# Reading a minibinder interface on an LprI-like domain

The target is a lysozyme inhibitor LprI-like N-terminal domain-containing protein from Candidatus Accumulibacter, and the sequence shown may be just one domain of it.

Target sequence: MIGINGNALAPMVALIAICWLGIQENAWAANQDCTQAVSSAEMLTCANQRYEAADAELNRIYQQLASQLPQQRRGQLKAAQKAWIVFRDQNAAFVAGAAEGGTQYPILQVSELAEMTEQRTQQLQAHIQ

Starting binder, 77 residues: DLERLIRRARALLERFRRARRAAPDNPEVRYVYKFYEKLLRILLKRAEKFKSGEELRKAEKFLAELAADLEHIKSNA

Modelled complex:
């Protein structure tokens, strides 16, 4: 099983539906709730929302890029993405590891996942015609 | 109470900065310090717009959590 956490990325249809119907506009129009977050629980919720949005956008861009590629090149992209998912999870755990045991460890880990996922989208977008 | 929260948050931010500068050359620990400093900067910015005592009480608890975490992070270095 290559992507230990890969199932969390793909099967959240409800997240995709929310993002597709304008969550990119309305969820971040509700950024006033996240601009008012001042507790660890509220900040973790916002970090999770950021990551969920980044994941949905990456999936969209990945599928768009894949649709433009011949079969052999799609196979190469799929292999690269599988390796990147493993790297993402391990890197986020590594960079958050020095905060393990602290109250902000979950926020740090999820924030790193979100940032890496946003960067991956930028990398894939560069290949889209 | 808001002025006191802001003074304590600024003091804690400086404590984190000082601890980061004194920490061993360990990129993982330095990254964690910078993240906590970012959380404190976020708190300070949002405190400008507090509208209720509930927000103040949440922020005071959050600040206490960050303060306690500083000693934990230093022991991990």
């Amino acid at each position: 099983m290559i992507g230990i956490n890969g199932n969390a990325l793909a099967p959240m249809v409800a997240l995709i539906a929310i993002c597709w119907l304008g969550i990119q506009e309305n969820a971040w129009a509700a950024n006033q709730d996240c601009t008012q977050a001042v507790s660890s629980a509220e900040m973790l919720t916002c970090a999770n929302q950021r990551y969920e949005a980044a994941d949905a956008e990456l999936n969209r861009i990945y599928q768009q890029l894949a649709s433009q590629l011949p079969q052999q090149r799609r196979g190469q992209l799929k292999a690269a993405q599988k390796a990147w998912i493993v790297f993402r999870d391990q890197n986020a755990a590594f960079v958050a590891g020095a905060a393990e045991g602290g109250t902000q460890y979950p926020i740090l880990q999820v924030s790193e996942l979100a940032e890496m996922t946003e960067q991956r989208t930028q990398q894939l977008q560069a290949h889209i015609q | 109470d808001l002025e006191r929260l802001i003074r304590r948050a600024r003091a804690l931010l400086e404590r984190f900065r000082r601890a980061r500068r004194a920490a061993p050359d360990n990129p993982e620990v330095r990254y964690v310090y910078k993240f906590y400093e970012k959380l404190l900067r976020i708190l300070l910015k949002r405190a400008e717009k507090f509208k209720s005592g509930e927000e103040l009480r949440k922020a005071e608890k959050f600040l206490a959590e960050l303060a306690a975490d500083l000693e934990h992070i230093k022991s991990n270095a």

The target's site includes a loop from Cys34 to Ser39, a glycine-rich loop from Glu100 to Thr103, and nearby helical residues such as Ser40, Phe94, Gln104 and Leu108. The binder meets it mainly with helices 2 and 3.

All structures and binding effects here are model predictions, and experiments might disagree. Each variant adds substitutions to the baseline, the best binder so far.

## The edges of the interface

Would you tag F50M/K58D as better, worse or a tie?

Result: Worse, by prediction. Binder Lys58, on helix 3, forms a salt bridge with target Glu42, whereas aspartate sets like charges side by side, a likely penalty. In the binder's loop, Met50 also gives up most of phenylalanine's contact with target Val38.

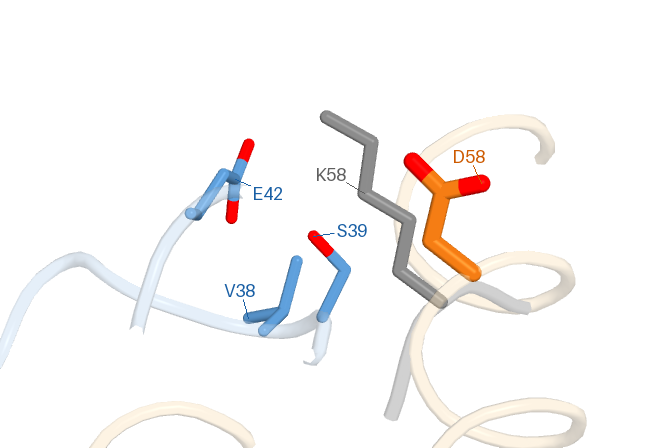
K58D beside target Val38, Ser39 and Glu42, with the old side chain gray, the new one orange and target residues blue. In every panel, a dashed line is a polar contact in that particular model; the text counts only contacts that most of the models share.

Does E28M/K49F/E65A gain or lose predicted affinity?

Result: It loses. On helix 2, Met28 extends contact from target Phe94 to Val95 and Ala98, while Phe49 finds no steady partner. On helix 3, Ala65 cannot make glutamate's hydrogen bond to target Ser40, a loss that may outweigh the added nonpolar contact.

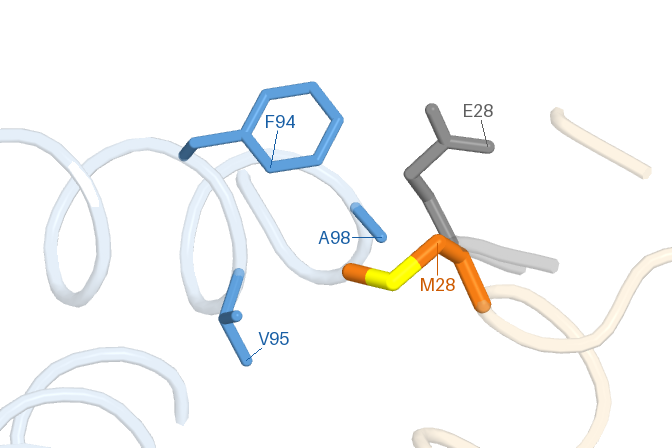
E28M with target Phe94, Val95 and Ala98.

Is E28D/K51E/H72N expected to enhance or reduce affinity?

Result: Neither is expected. The shorter Asp28 only grazes target Phe94, and binder loop position 51 has no lasting contact with either charge. On helix 3, Asn72 trades histidine's hydrogen bond to the target's Glu100 backbone for one to Gly101, which may be an even exchange.

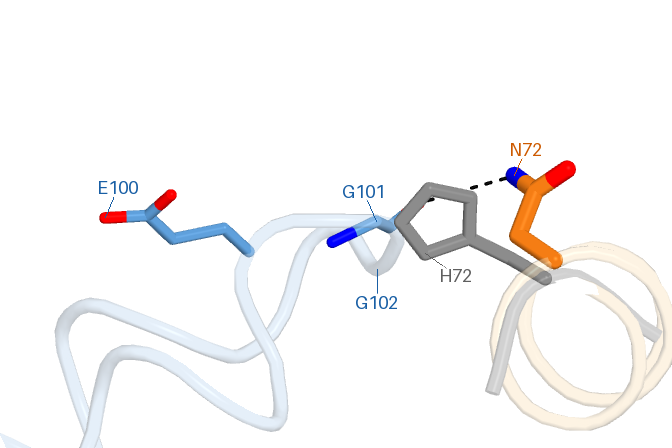
H72N with target Glu100, Gly101 and Gly102.

## Helix 3 and the target's loops

Following K49S/A59D/D69N, how does the binder compare with the baseline?

Result: It is predicted to bind far worse, and cannot be placed reliably on the target. In the baseline, binder Asp69 hydrogen-bonds to the backbone and side chain of target Thr103, and neutral asparagine may do this less well. Replacing binder Ala59 could also put a charge near nonpolar target Val38. Binder Lys49 has little contact to lose.

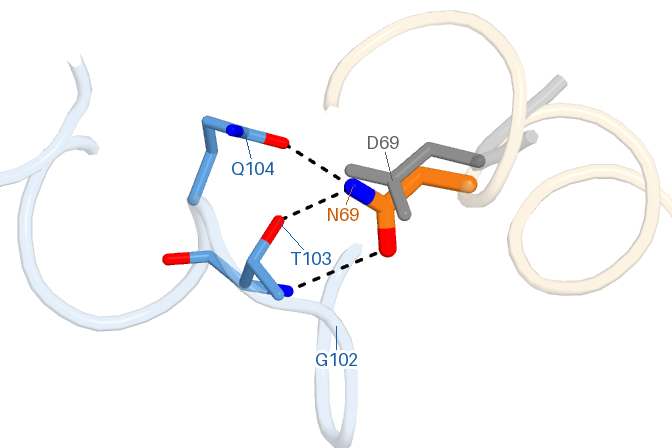
D69N with target Gly102, Thr103 and Gln104.

Is F62H/N76K better, worse or a tie?

Result: Better in the prediction, and it becomes the baseline. Binder Phe62 rests against target Val38, Ser39, Ser40 and Met43. Histidine keeps a ring there and adds hydrogen bonds to target Ser40, Gln104 and the Val38 backbone, plausibly suiting this partly polar hollow. Further along helix 3, Lys76 bonds to the backbone of target Glu100, where asparagine bonded to that of Ala98.

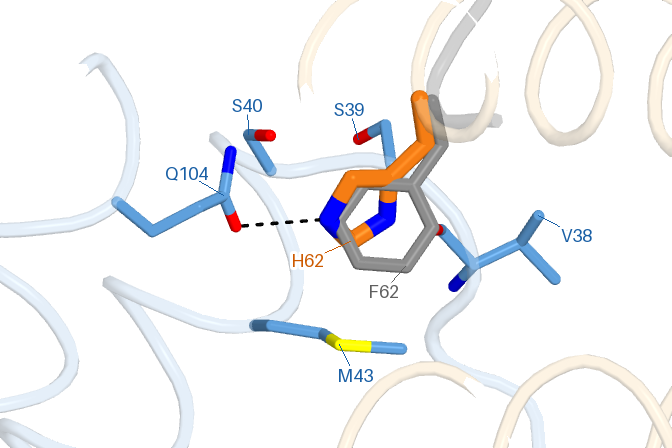
F62H with target Val38, Ser39, Ser40, Met43 and Gln104.

Can you tell whether A59E/E65R/D69E loses or gains predicted affinity?

Result: It loses heavily, with no dependable binding arrangement. The substitutions enlarge the helix 3 side chains that face target Val38, Ser40 and Thr103, respectively. They may crowd the interface or disrupt the hydrogen bonds of binder Glu65 and Asp69.

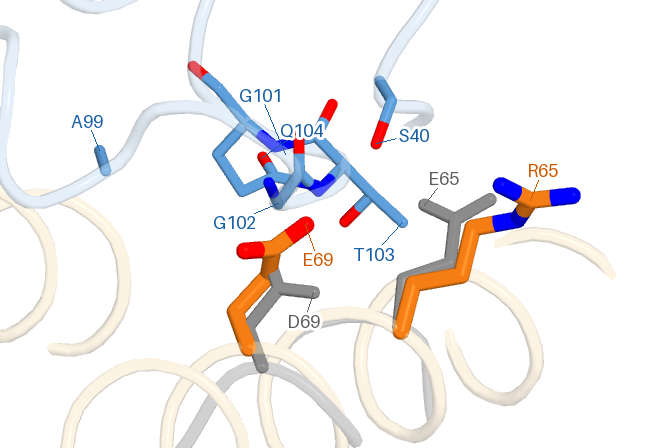
D69E and E65R laid onto the earlier design's pose, near target Ser40, Gly102, Thr103 and Gln104.

Should we expect H62F/I73R to enhance affinity or reduce it?

Result: A reduction is expected. Binder Arg73 gains a hydrogen bond to the backbone of target Ala98, which isoleucine hardly reaches. Phe62 fills its old place but cannot make histidine's hydrogen bonds, supporting the idea that polarity matters there.

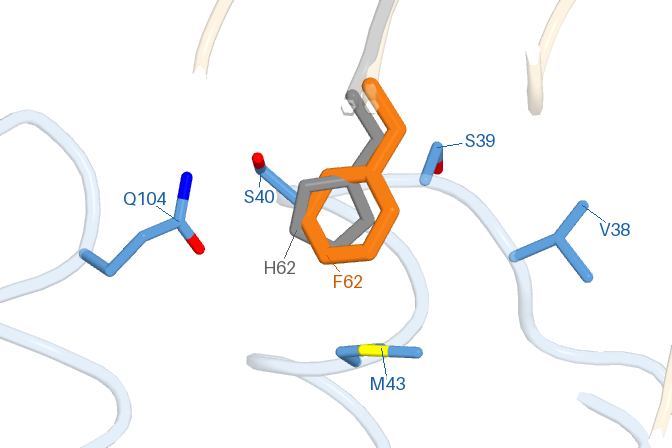
H62F with target Val38, Ser39, Ser40, Met43 and Gln104.

## Helix 2 and the contacts around it

After F35W/R46E/I73A, how does binding compare?

Result: It is predicted to be far worse. Binder Trp35 keeps phenylalanine's contacts with target Ile107 and Leu108, reaches Thr35 and Met43, and hydrogen-bonds to Gln104. But binder Arg46 had bonded to the backbone of target Cys34, Thr35 and Ala37, and Glu46 loses that hold, probably because it cannot donate hydrogen bonds to carbonyls. Binder position 73 remains marginal.

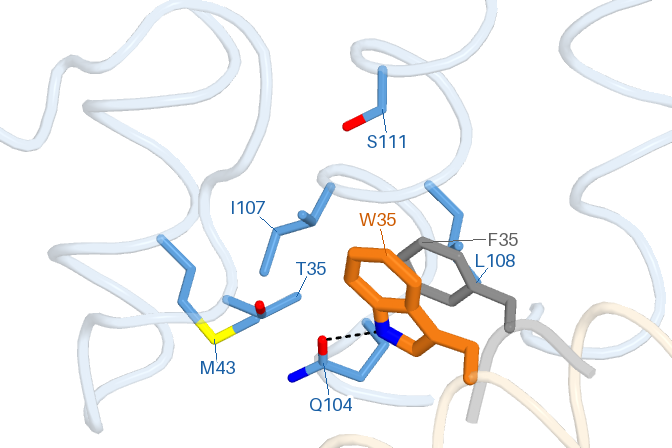
F35W with target Thr35, Met43, Gln104, Ile107 and Leu108.

Which tag fits P24A/F35Q/K49H: better, worse or tie?

Result: Better, as modelled, and these substitutions join the baseline. Binder positions 24, in a loop, and 49 have no steady target contact before or after. Gln35 keeps target Leu108 but lets go of Ile107, while neighbouring binder Tyr36 gains Ala99 and Leu108. Helix 2 may settle differently, though the contacts do not clearly explain the gain.

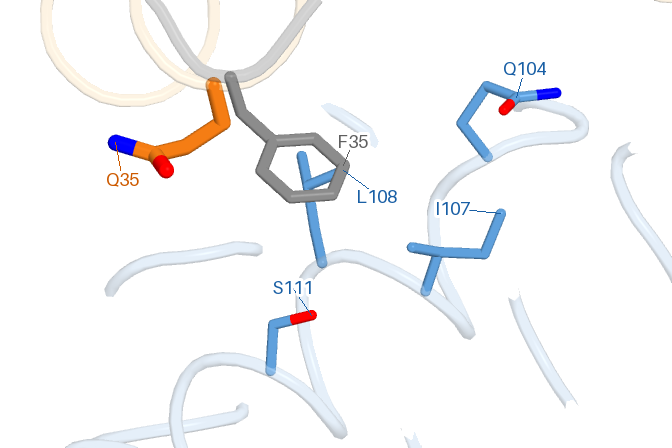
F35Q with target Gln104, Ile107, Leu108 and Ser111.

Would you say V29A/D69E gains or loses predicted affinity?

Result: It loses a great deal. Binder position 29 only brushes target Ala98 either way. Glu69 still hydrogen-bonds to target Thr103 but drops aspartate's bond to the Gln104 backbone, and binder Leu39 loses Gln104 too. The longer acid may fit this loop poorly, although V29A could contribute.

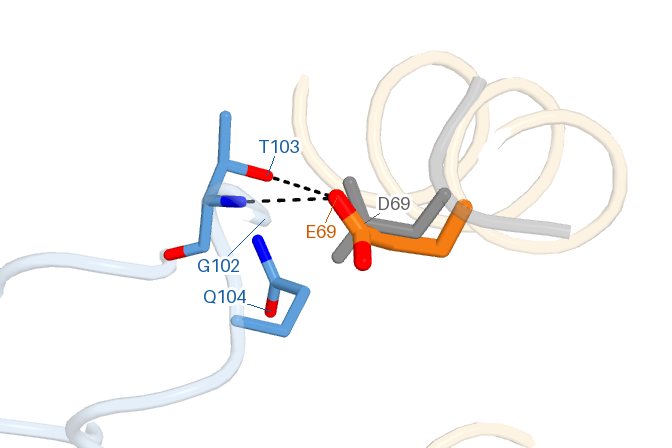
D69E with target Gly102, Thr103 and Gln104.

Is E28F/R46W/E65R expected to be affinity-enhancing or affinity-reducing?

Result: It is expected to be strongly reducing, and the binder's position becomes uncertain. Phe28 puts a ring where glutamate met target Phe94. The other substitutions remove binder Arg46, which holds the target's Cys34 loop, and Glu65, which bonds to target Ser40. Either loss could matter.

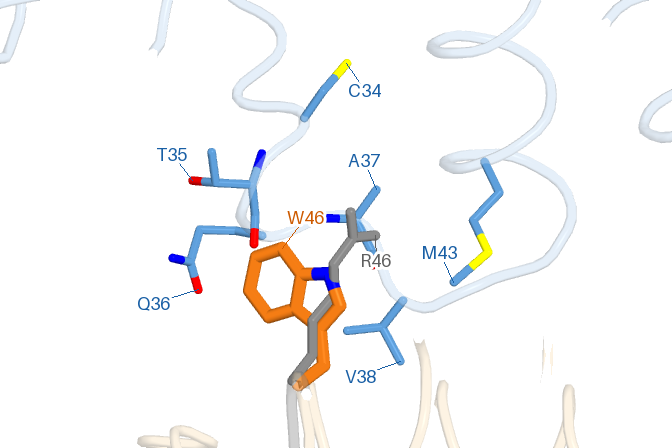
R46W laid onto the earlier design's pose, near target Cys34, Thr35, Gln36, Ala37 and Val38.

## Rings along the binding face

With H62F/H72R in place, how does the binder compare with the baseline?

Result: It is predicted to bind far worse. Binder Phe62 touches target Ser40 and Met43 without histidine's hydrogen bonds. Arg72 lies against target Gly101 and Gly102 but loses the bond to the Glu100 backbone. Both swaps replace polar links with simple contact, which may explain the drop.

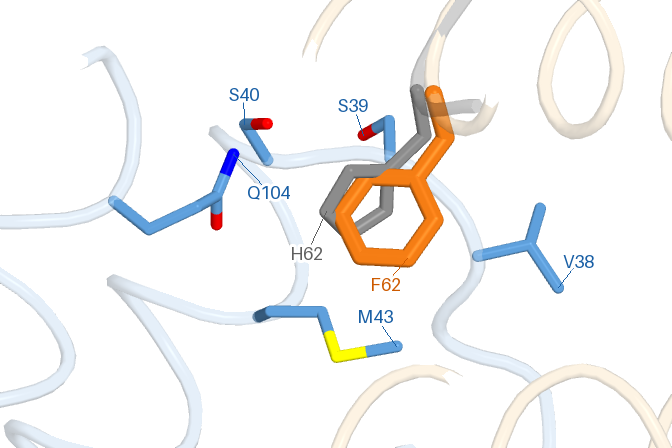
H62F with target Val38, Ser39, Ser40, Met43 and Gln104.

Does Y31R/V32Y/H72R come out better, worse or tied?

Result: Far worse, by prediction. On helix 2, Arg31 turns tyrosine's hydrogen bond with target Glu112 into a salt bridge. Tyr32 reaches target Leu108 and keeps Ala99, but loses valine's contacts with Ala96 and Ala98, perhaps being too bulky for this flat patch. Binder Arg72 again lacks the backbone bond to target Glu100.

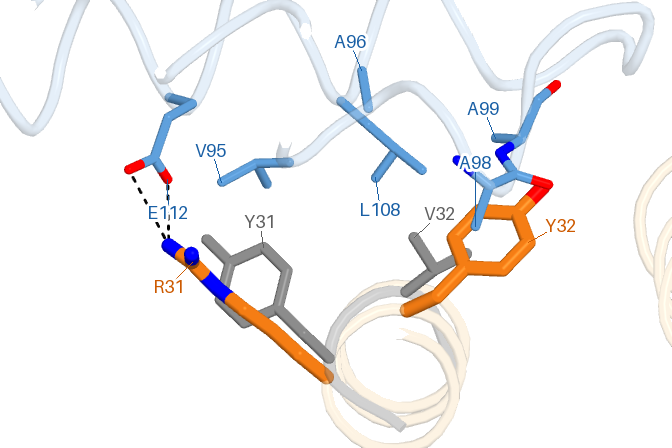
V32Y and Y31R with target Val95, Ala96, Ala98, Ala99, Leu108 and Glu112.

Can you judge whether Y31F/R46A/E55Q loses or gains predicted affinity?

Result: It loses. Binder Phe31 still meets target Val95 but has no hydroxyl for Glu112, and Ala46 abandons arginine's backbone bonds to the target's Cys34 loop. Either could be responsible. Position 55, on helix 3, only skims target Gln36 and Val38 in both forms.

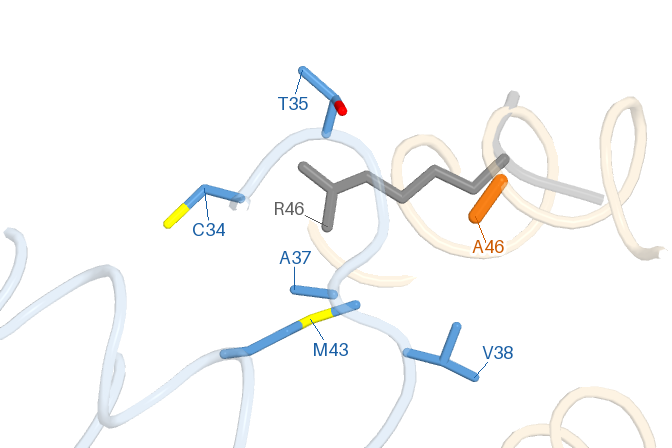
R46A with target Cys34, Thr35, Ala37, Val38 and Met43.

Is Q35F/H62F expected to strengthen or weaken binding?

Result: It is expected to weaken it. Both substitutions restore starting residues. Binder Phe35 regains target Ile107, but binder Tyr36 loses Ala99 and Leu108, and Phe62 again forgoes histidine's hydrogen bonds. Greater hydrophobicity seems a poor trade here.

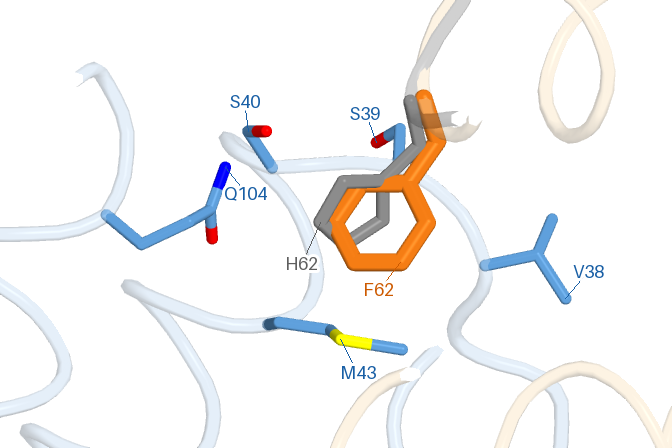
H62F with target Val38, Ser39, Ser40, Met43 and Gln104.

## Around the target's Gln104

Following Y31F/L39H, how does binding compare?

Result: It is predicted to be far worse. On helix 2, Leu39 rests against target Gln104, and histidine adds a hydrogen bond to it and contact with Met43. Yet binder Phe31 loses the bond to target Glu112, while binder Val32 and Tyr36 shed contacts. The new ring may nudge the helix out of place.

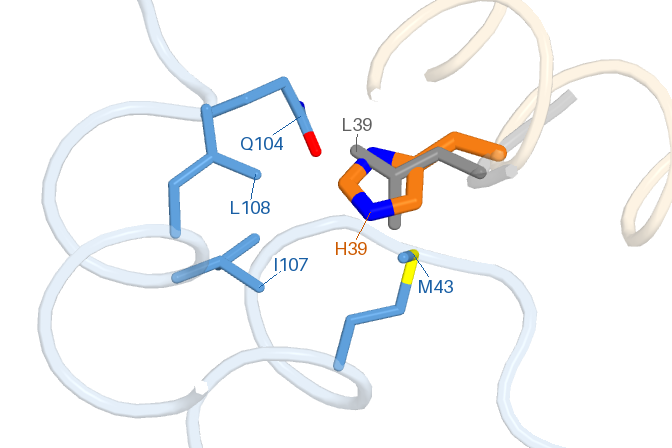
L39H with target Met43, Gln104, Ile107 and Leu108.

How would you tag L39W/K58E/A59L: better, worse or tie?

Result: Far worse, as computed. Binder Trp39 spreads beyond target Gln104 to Met43, Ile107 and Leu108, but binder Val32 and Tyr36 lose the same contacts as with His39, again suggesting crowding. Binder Glu58 also forfeits the salt bridge to target Glu42, while Leu59 remains only faintly in touch with target Val38.

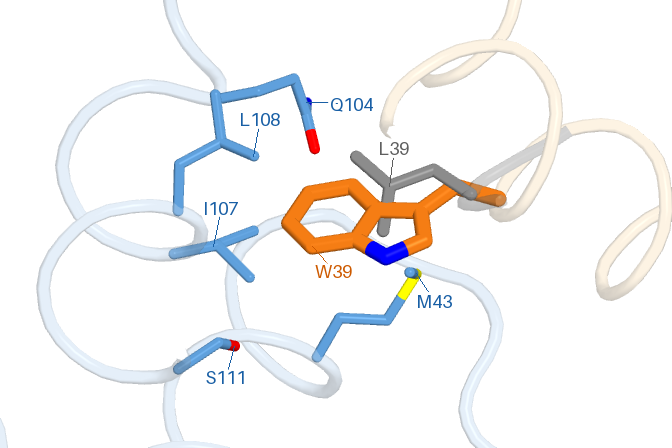
L39W with target Met43, Gln104, Ile107, Leu108 and Ser111.

Does E28D/H62R gain or lose predicted affinity?

Result: Neither, so the baseline stays. Binder Asp28 again loosens contact with target Phe94. Arg62 loses the bond to the target's Val38 backbone but keeps those to Ser40 and Gln104, along with Met43 contact. This suggests that hydrogen bonding matters more here than having a ring.

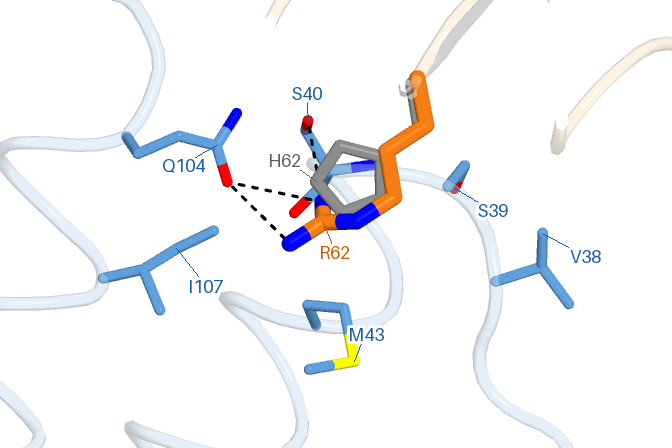
H62R with target Val38, Ser39, Ser40, Met43 and Gln104.

Would you expect Y36F/D69P to enhance or reduce affinity?

Result: A large reduction is expected. Binder Phe36 keeps target Gln104 and Leu108 but loses Ala99. Pro69 makes none of aspartate's hydrogen bonds to target Thr103 and Gln104, and may distort helix 3. Consistent with that, binder His62 loses its bond to target Ser40, and His72 its packing against Gly101.

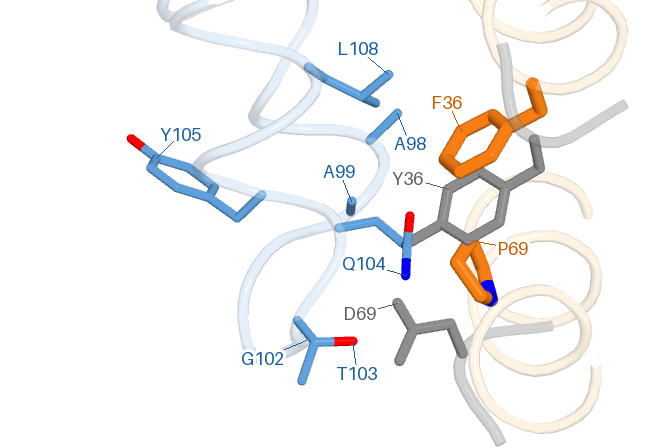
Y36F and D69P with target Ala98, Ala99, Gly102, Thr103, Gln104 and Leu108.

## What this target wants

The best design carries P24A/F35Q/K49H/F62H/N76K and is predicted to bind far better than the start, with a confidently modelled interface.

Final sequence: DLERLIRRARALLERFRRARRAAADNPEVRYVYKQYEKLLRILLKRAEHFKSGEELRKAEKHLAELAADLEHIKSKA

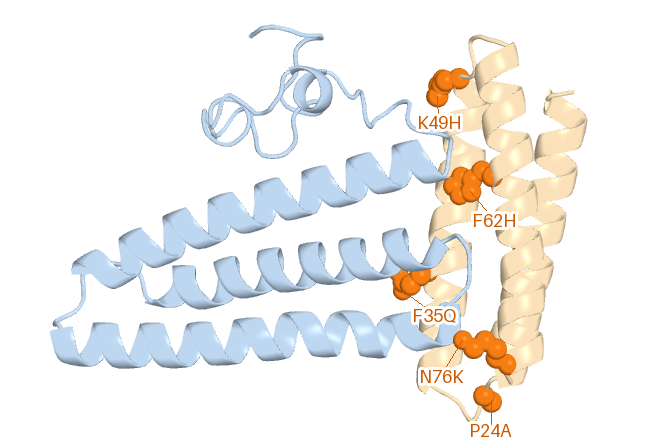
The whole final complex, with the target pale blue, the binder pale orange and side chains that differ from the start as orange spheres.

Substitutions always come in groups, so the roles of individual residues are inferences. The predictions most consistently favor polar side chains that match the target's loops. Keep binder Asp69 against target Thr103 and Gln104, and binder Arg46 against the backbone of target Cys34, Thr35 and Ala37. At binder position 62, favor a side chain that hydrogen-bonds to target Ser40 and Gln104: histidine, or possibly arginine.

The predictions also favor binder Lys58 opposite target Glu42, Glu65 beside target Ser40, Tyr31 reaching target Glu112, and histidine or asparagine at 72 for the glycine-rich loop. On helix 2, compact Val32 and Leu39 appear to let Tyr36 lie against target Ala99, Gln104 and Leu108. Binder Gln35 and Lys76 belong to improved variants, though their own contributions are uncertain.

Avoid an acid at binder position 58, phenylalanine at 62, replacements for Arg46 or Asp69, and large rings at 32 or 39. In these predictions, extra contact area does not make up for lost polar links.